# Substitutions in a nanobody against nucleoid-associated protein H7144_14645

The target was nucleoid-associated protein H7144_14645 from a Phycisphaerae bacterium.

Target sequence: MLDALKNLGNLPGLMARAKEMQDKMKQAQEDLARRQFTGDAAAGAVTAVVNGRMEVVKIRIDKSRIDPADTELLEDILVAAIASAQSHAASGIQEEMSKVGAGLGLPPGSLPGM

Starting nanobody, numbered sequentially along the chain: EVQLVESGGGLVQPGGSLTLSCAASGFTFSASYIAWYRQAPGKKRELVAGVTRSGRASYMDSVKGRFTISRDNAKNSVYLQMNSLRAEDTAVYYCAAADFSEGAKEYWGQGTLVTVSS

Predicted structure:
């Protein structure tokens, strides 16, 4: 950021760089919202899909691998599958935000999840 | 470092018994569900028995009445007592856990082989 200010040398150039950063962050967030991340638990007995906003968009339970009448155990496995999917989403979000920061000349990890 | 170490597998005759043990470390055992899975050659891994954080046990239909799962939170251990063993119980048995105090990440052991020869 500071180096970009030195390169622009005036207020209109500073405002253009700030707008560029805002637009790239917004686009990255919109792209992430459309991406899906999958996680599973119990050897694939439960699969969950979340998007880049951490919203659960799909759950699949394979009744050949788990008895759905065992609701207490099923609930624990569901939480584990969702947690797996959200972990993959967190990694994907970090990767995309690192690309945005690199394109703006920022050190890795300068943009917290945005 | 998270570890789940299975032991107690071996060769046994039909009708025999074995006790599998799983020693856990590196995570909050009392806040975890624990389950035993098995995988026979060429088959998909399947849930055999589970014990929830509250201590409730569940079993697949084919092992009900023959297998008993138990946990000992003081020893960070889970056990599978297998009685009246049949040839179809031959498989690699895996211990698995999910620690709900750490985002419910699921951990797996390396497995222990149980062979029931007729």
């Amino acid at each position: 950021m500071l180096d970009a200010l030195k390169n622009l040398g005036n207020l209109p150039g500073l405002m253009a760089r700030a707008k560029e950063m805002q637009d790239k962050m917004k686009q990255a967030q919109e792209d992430l919202a459309r991406r899906q991340f999958t996680g599973d638990a119990a050897a694939g007995a439960v699969t969950a899909v979340v998007n880049g906003r951490m919203e659960v968009v799909k759950i699949r339970i394979d009744k050949s691998r788990i008895d759905p009448a065992d609701t207490e155990l099923l609930e624990d496995i569901l939480v584990a599958a969702i947690a797996s999917a959200q972990s993959h989403a967190a990694s994907g979000i970090q990767e995309e935000m690192s690309k945005v920061g690199a394109g703006l000349g920022l050190p890795p990890g300068s943009l917290p999840g945005m | 470092e998270v570890q789940l170490v299975e032991s107690g597998g071996g060769l046994v005759q039909p009708g025999g018994s074995l006790t599998l043990s799983c020693a856990a470390s590196g995570f909050t055992f009392s806040a975890s569900y624990i389950a035993w899975y098995r995988q026979a050659p060429g088959k998909k891994r399947e849930l055999v028995a589970g014990v929830t954080r509250s201590g409730r046990a569940s079993y697949m239909d084919s092992v009900k009445g023959r297998f008993t799962i138990s946990r000992d939170n003081a020893k960070n251990s889970v056990y599978l007592q297998m009685n009246s063993l049949r040839a179809e119980d031959t498989a690699v048995y895996y211990c698995a856990a999910a620690d709900f105090s750490e985002g419910a990440k699921e951990y797996w052991g390396q497995g222990t082989l149980v062979t029931v020869s007729s």

All structures and binding changes described here were computed by a model, not measured.

## R53P, R56K and Y59E

The first variant altered three CDR2 residues of the starting template. Arg53 formed a salt bridge with target Asp76, Arg56 formed another with target Glu72, and Tyr59 had no steady partner. The variant was a poorer predicted binder and could not be placed reliably on the target. Proline cannot form the salt bridge and restricts the backbone, although any of the three substitutions may have contributed.

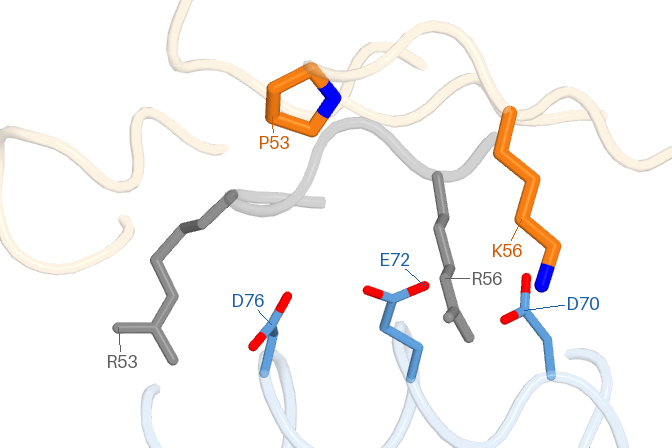
R53P and R56K near target Asp70, Glu72 and Asp76, with old side chains in gray, new ones in orange and target residues in blue. Each close-up shows one of several predicted models, with close polar atoms joined by dashes; the text goes by what most predictions agree on, which may be fewer bonds.

## T52I and R56Y

In the template, Thr52 hydrogen-bonded to target Glu72 and lay against target Leu73, while Arg56 paired with the same glutamate. The predicted effect of replacing both was negative. No dependable binding geometry emerged, but exchanging a hydroxyl and a positive charge for more hydrophobic groups plausibly left the carboxylate less well satisfied.

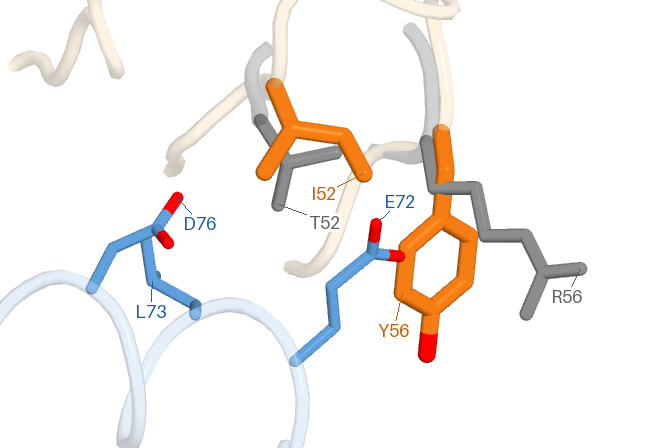
T52I and R56Y overlaid on the template's pose, with target Glu72, Leu73 and Asp76.

## S54G and G103E

Binder Ser54 also hydrogen-bonded to target Glu72, and Gly103 in CDR3 grazed target Ala83. These substitutions were predicted to be deleterious, and the binding mode became uncertain. Losing the hydroxyl or adding negative charge near an acidic surface could account for this.

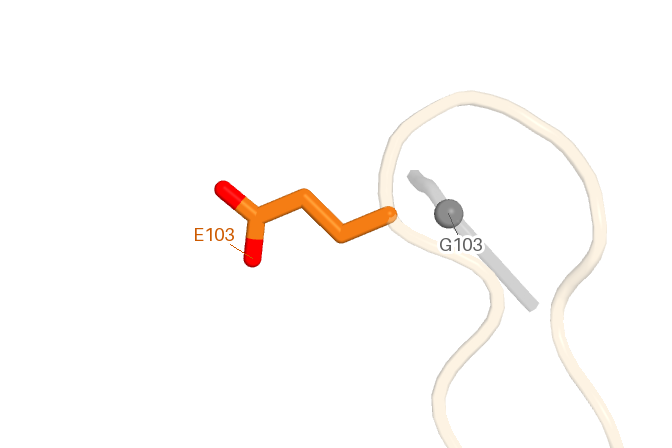
G103E overlaid on the template's pose.

## T52S and A57T

This variant trimmed a methyl group from binder Thr52, which touched target Glu72 and Leu73, and enlarged binder Ala57, which had no lasting contact. The result was a predicted loss, with no well-defined complex. Since serine retains a hydroxyl, altered packing or CDR2 shape may have been responsible.

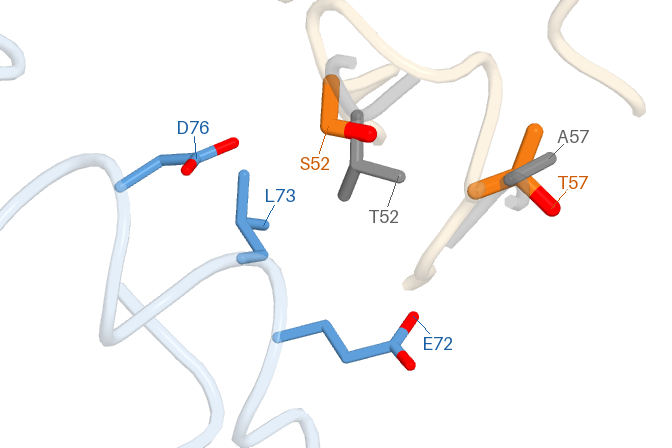
T52S and A57T with target Glu72, Leu73 and Asp76.

## G50V and F100H

Gly50 in CDR2 made no steady contact, while Phe100 in CDR3 rested on target Asp76 and Val79. Substituting both gave a better predicted binder, which became the template. Binder Val50 now packed against target Leu73, and binder His100 kept the phenylalanine's partners while hydrogen-bonding to the backbone of target Asp76. Either new interaction might have helped; this variant alone could not separate them.

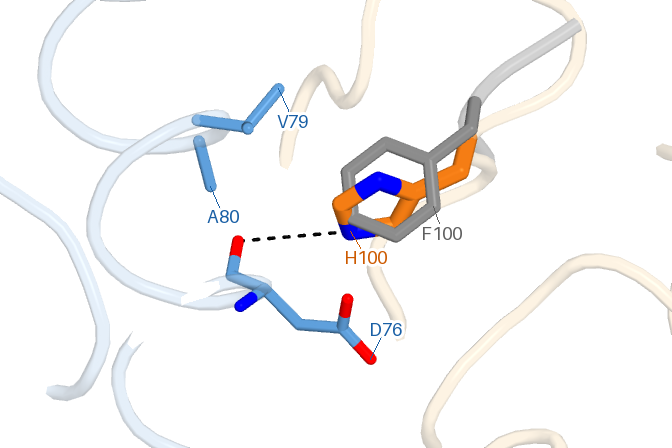
F100H with target Asp76, Val79 and Ala80.

## H100L

Leucine next replaced the template's His100, which lay across target Asp76 and Val79. The substitution was predicted to be damaging. Leucine touched both residues but lacked the hydrogen bond to the backbone. Loss of that bond or of the flat ring could have explained the difference.

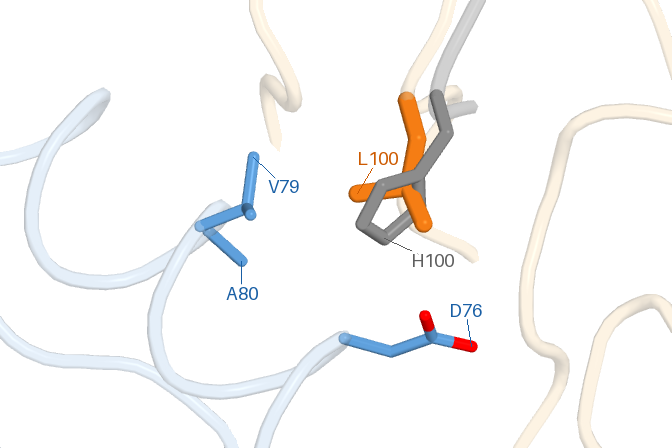
H100L with target Asp76, Val79 and Ala80.

## Y33R

Tyr33 in CDR1 leaned on Asp76 and Ile77 of the target helix. Arginine here produced a large predicted loss and left the nanobody without a reliable placement. Although its charge complemented the aspartate, the long, polar side chain may have been difficult to accommodate beside the isoleucine.

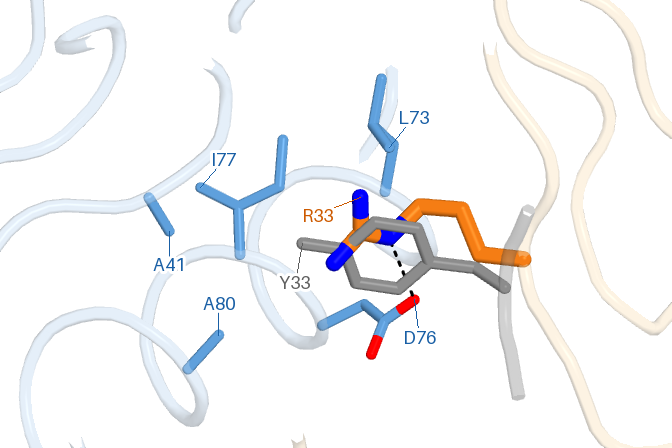
Y33R among target residues including Leu73, Asp76 and Ile77.

## S54R and E106M

Binder Ser54 donated a hydrogen bond to target Glu72. In CDR3, Glu106 lay against target Ala41 and hydrogen-bonded to the backbone of target Ala42. Changing both made a far poorer predicted binder whose orientation was unresolved. Methionine is a weak substitute for a carboxylate as an acceptor, and arginine may have crowded CDR2, but neither effect was isolated.

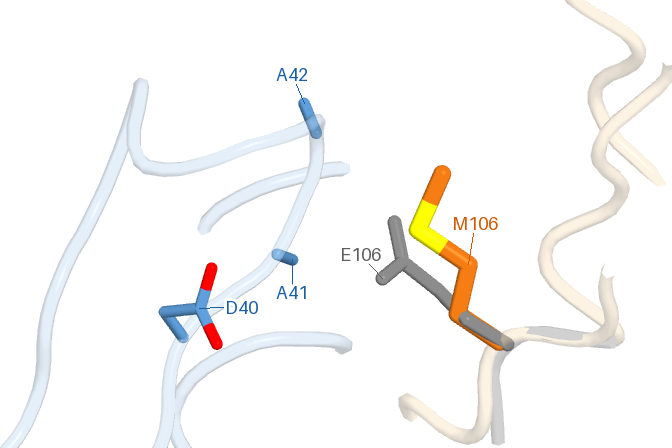
E106M overlaid on the template's pose, with target Asp40, Ala41 and Ala42.

## S58G and A104V

Ser58 in CDR2 only brushed target Asp70 and Leu73, whereas Ala104 in CDR3 sat against target Val79 and Ala80. The predicted effect of the pair was strongly negative. New contacts could not be assigned with confidence. Glycine may have loosened CDR2, or valine may have been too bulky so close to the helix.

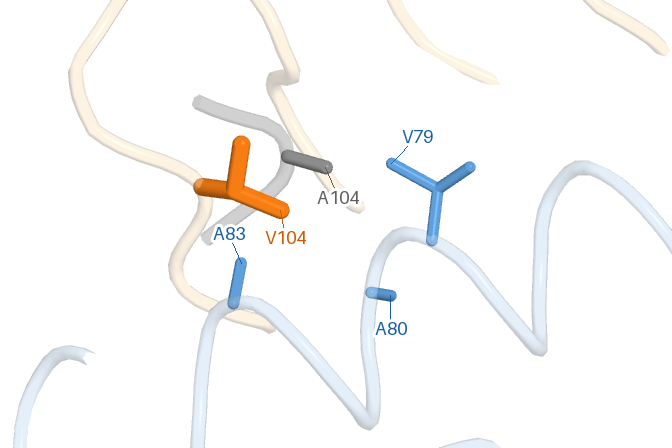
A104V with target Val79, Ala80 and Ala83.

## T52N

In this template, Thr52 rested against target Glu72. Asparagine was predicted to be neutral and was not carried forward. It hydrogen-bonded to target Asp70 and Glu72 and touched target Leu73, but binder Arg56 lost its salt bridge to the glutamate. Gains and losses across the interface apparently offset each other.

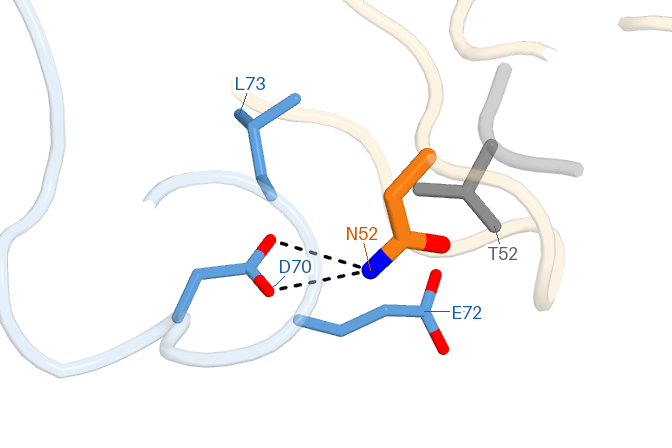
T52N with target Asp70, Glu72 and Leu73.

## S58G and A98S

Both binder residues made only glancing contacts: Ser58 with target Asp70 and Leu73, and CDR3 Ala98 with target Ala80. Their replacement was predicted to be highly damaging, and no convincing complex was obtained. The recurrence of S58G in a large loss cast suspicion on glycine, though a hydroxyl beside the target's alanine might also have been unfavorable.

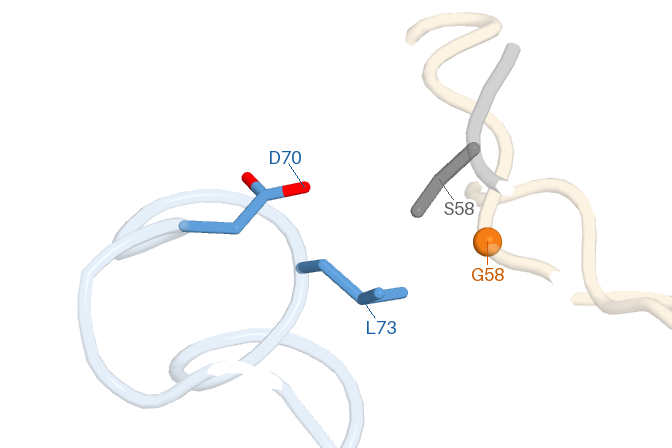
S58G with target Asp70 and Leu73.

## S58Y

Binder Ser58, just within reach of target Asp70 and Leu73, was enlarged to tyrosine. This gave a poorer predicted binder. The ring packed against both residues, while a backbone hydrogen bond between framework Arg45 and target Arg65 disappeared. The local contacts did not explain the loss.

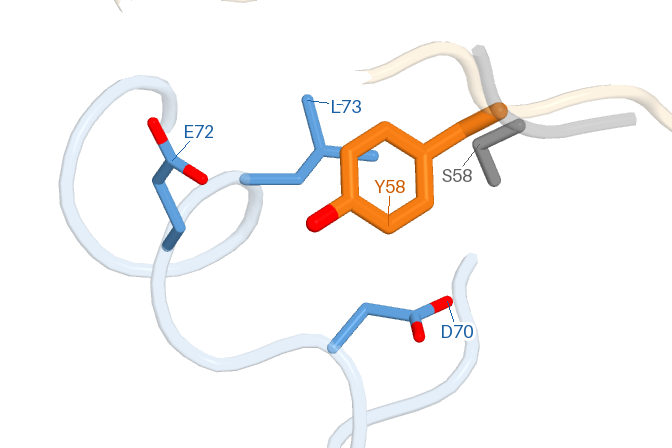
S58Y with target Asp70, Glu72 and Leu73.

## H100F

The template's His100, which touched target Val79 and hydrogen-bonded to the backbone of target Asp76, was returned to phenylalanine. The substitution was predicted to be advantageous, and the variant became the template. The ring kept its packing without the hydrogen bond, and binder Ser58 gained a bond to target Asp70.

Since leucine had fared worse than histidine, the site seemed to favor an aromatic ring over hydrogen bonding. The template now differed from the start only by G50V, identifying valine as the source of the earlier predicted gain.

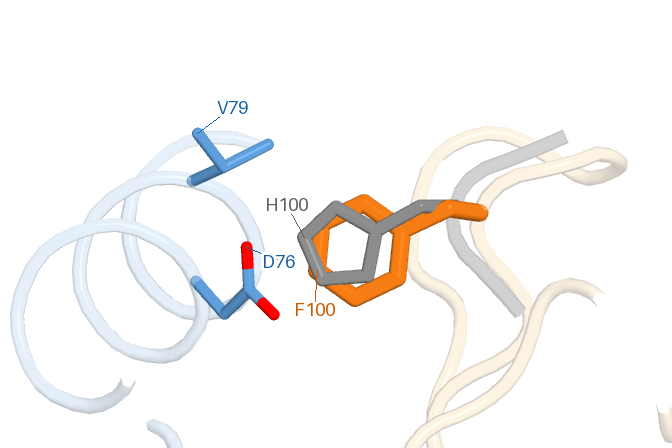
H100F with target Asp76 and Val79.

## Y33D

Aspartate replaced binder Tyr33, whose ring lay on target Asp76 and Ile77. A predicted loss followed. The new residue found no steady partner, the nanobody shifted, and its Thr52 and Ser54 each lost an interaction with target Glu72. Removing the ring's packing and bringing an acid toward an acidic helix were likely causes.

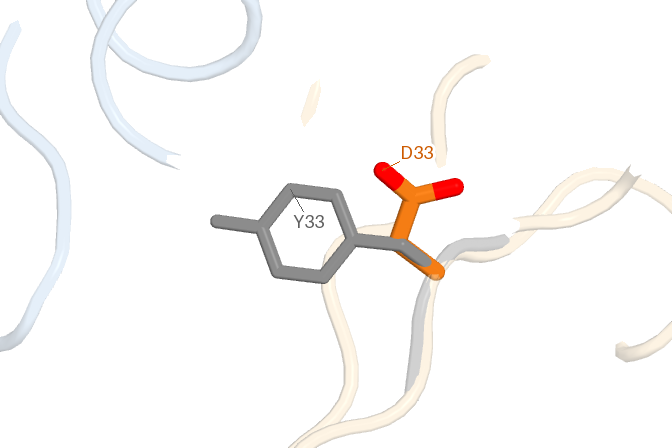
Y33D, with the template overlaid on the variant's pose.

## Y33F, T52V and R56G

In the template, Tyr33 contacted target Asp76 and Ile77, Thr52 hydrogen-bonded to target Glu72, and Arg56 formed salt bridges with target Asp70 and Glu72. Together the substitutions were predicted to be severely deleterious, leaving the binding geometry uncertain. Each removed a polar group, and stripping partners from the target's acidic patch offered a plausible explanation.

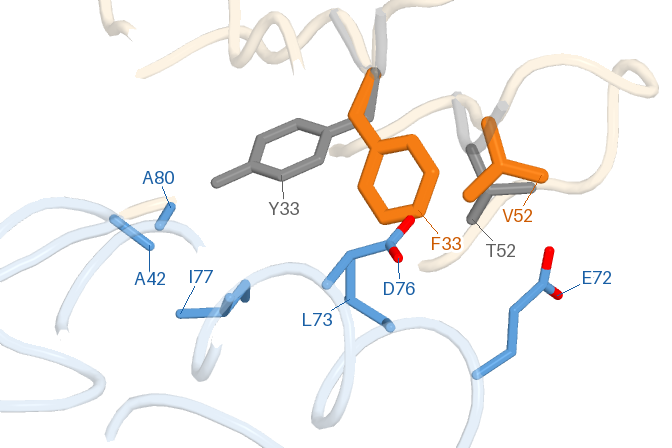
Y33F and T52V overlaid on the template's pose, with target residues including Glu72, Asp76 and Ile77.

## V50N

Binder Val50, which packed against target Leu73, was exchanged for asparagine. The variant was a much poorer predicted binder. Asparagine still reached the leucine, suggesting that the chemistry of the contact mattered: burying an amide against hydrocarbon sacrifices hydrogen bonds to water without replacing them.

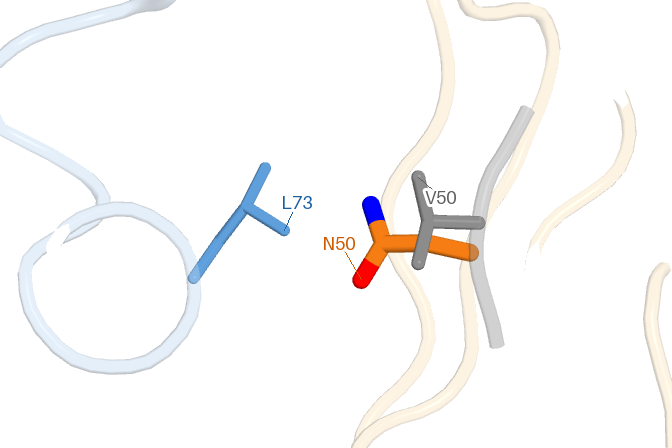
V50N with target Leu73.

## Y33D, A98I and G103I

Binder Tyr33 rested on target Asp76 and Ile77. In CDR3, Ala98 now lacked a steady contact, and Gly103 skimmed target Ala83. The combination was predicted to be beneficial, and all three substitutions entered the template.

Binder Ile98 packed against target Ala80, while binder Ile103 remained at the fringe of the interface. Framework Lys44 and Trp108 gained contacts with target Arg65 and Ala43, respectively. However, binder Asp33 sat near the like charge of target Asp76, and binder Ser54 and Ser58 lost their hydrogen bonds to the target. Because Y33D alone had been unfavorable, one or both isoleucines probably supplied the gain, with the contacts pointing toward Ile98.

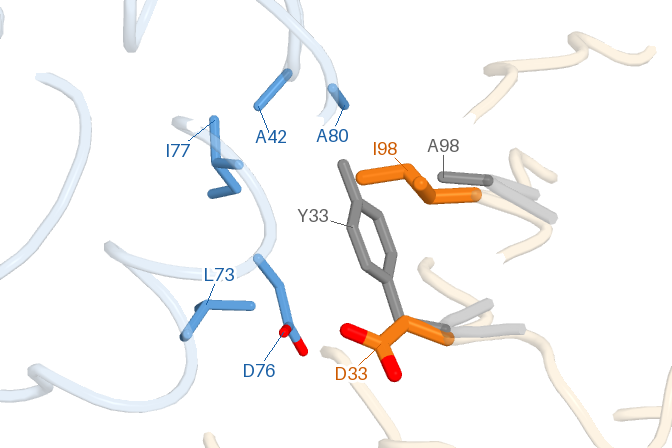
Y33D and A98I among target residues including Asp76, Ile77 and Ala80.

## E102R

Glu102 in CDR3 had no consistent contact with the target. Reversing its charge was predicted to be tolerated, with little change either way, and the template was retained. Binder Ser58 regained its hydrogen bond to target Asp70, but the arginine itself found no partner, probably because it faced solvent.

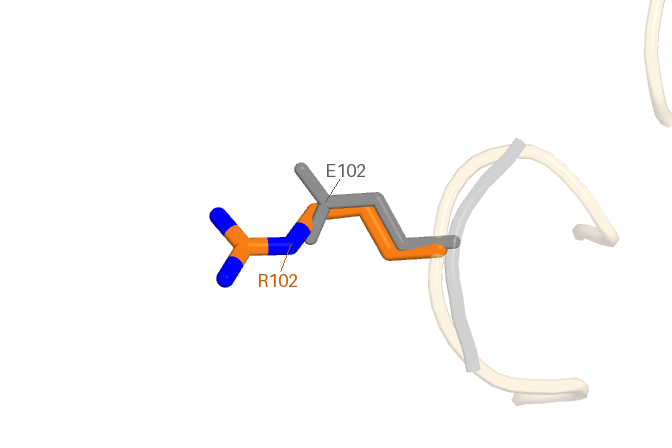
E102R in the nanobody.

## The final design and the target's preferences

The best design carried Y33D, G50V, A98I and G103I. It was a far better predicted binder than the start, with a confidently modelled interface.

Final sequence: EVQLVESGGGLVQPGGSLTLSCAASGFTFSASDIAWYRQAPGKKRELVAVVTRSGRASYMDSVKGRFTISRDNAKNSVYLQMNSLRAEDTAVYYCAAIDFSEIAKEYWGQGTLVTVSS

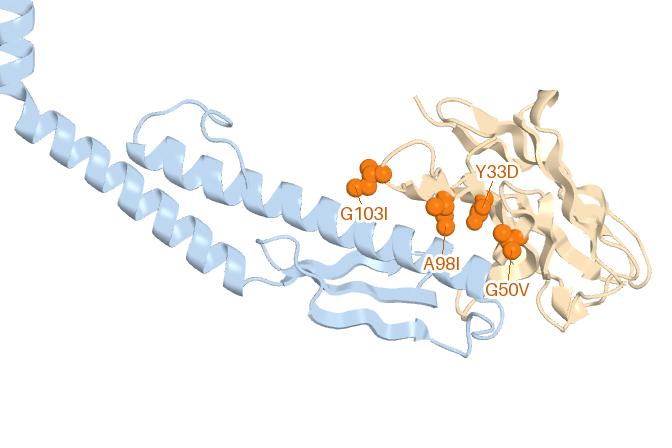
The final complex, with the target in pale blue, the nanobody in pale orange and side chains differing from the start as orange spheres.

The predictions favored nonpolar packing along the target helix. The clearest evidence supported valine at binder position 50, against target Leu73, and phenylalanine at position 100, over target Asp76 and Val79. Isoleucine at 98 and a small alanine at 104, both against target Ala80, were supported only by combined substitutions.

Around this core, the favored designs kept binder Arg53 and Arg56 paired with the target's acidic Asp76, Asp70 and Glu72, and position 52 accepted polar threonine or asparagine. Binder Glu106 held the backbone of target Ala42, while framework Tyr37, Arg45 and Trp108 covered the same loop.

The predictions disfavored asparagine at binder position 50, leucine at 100, tyrosine at 58, and combinations that put glycine at 58 or removed the CDR2 arginines. They also disfavored a charge at 33 introduced alone, so the final design's Asp33 was not evidence that this target prefers an acid there.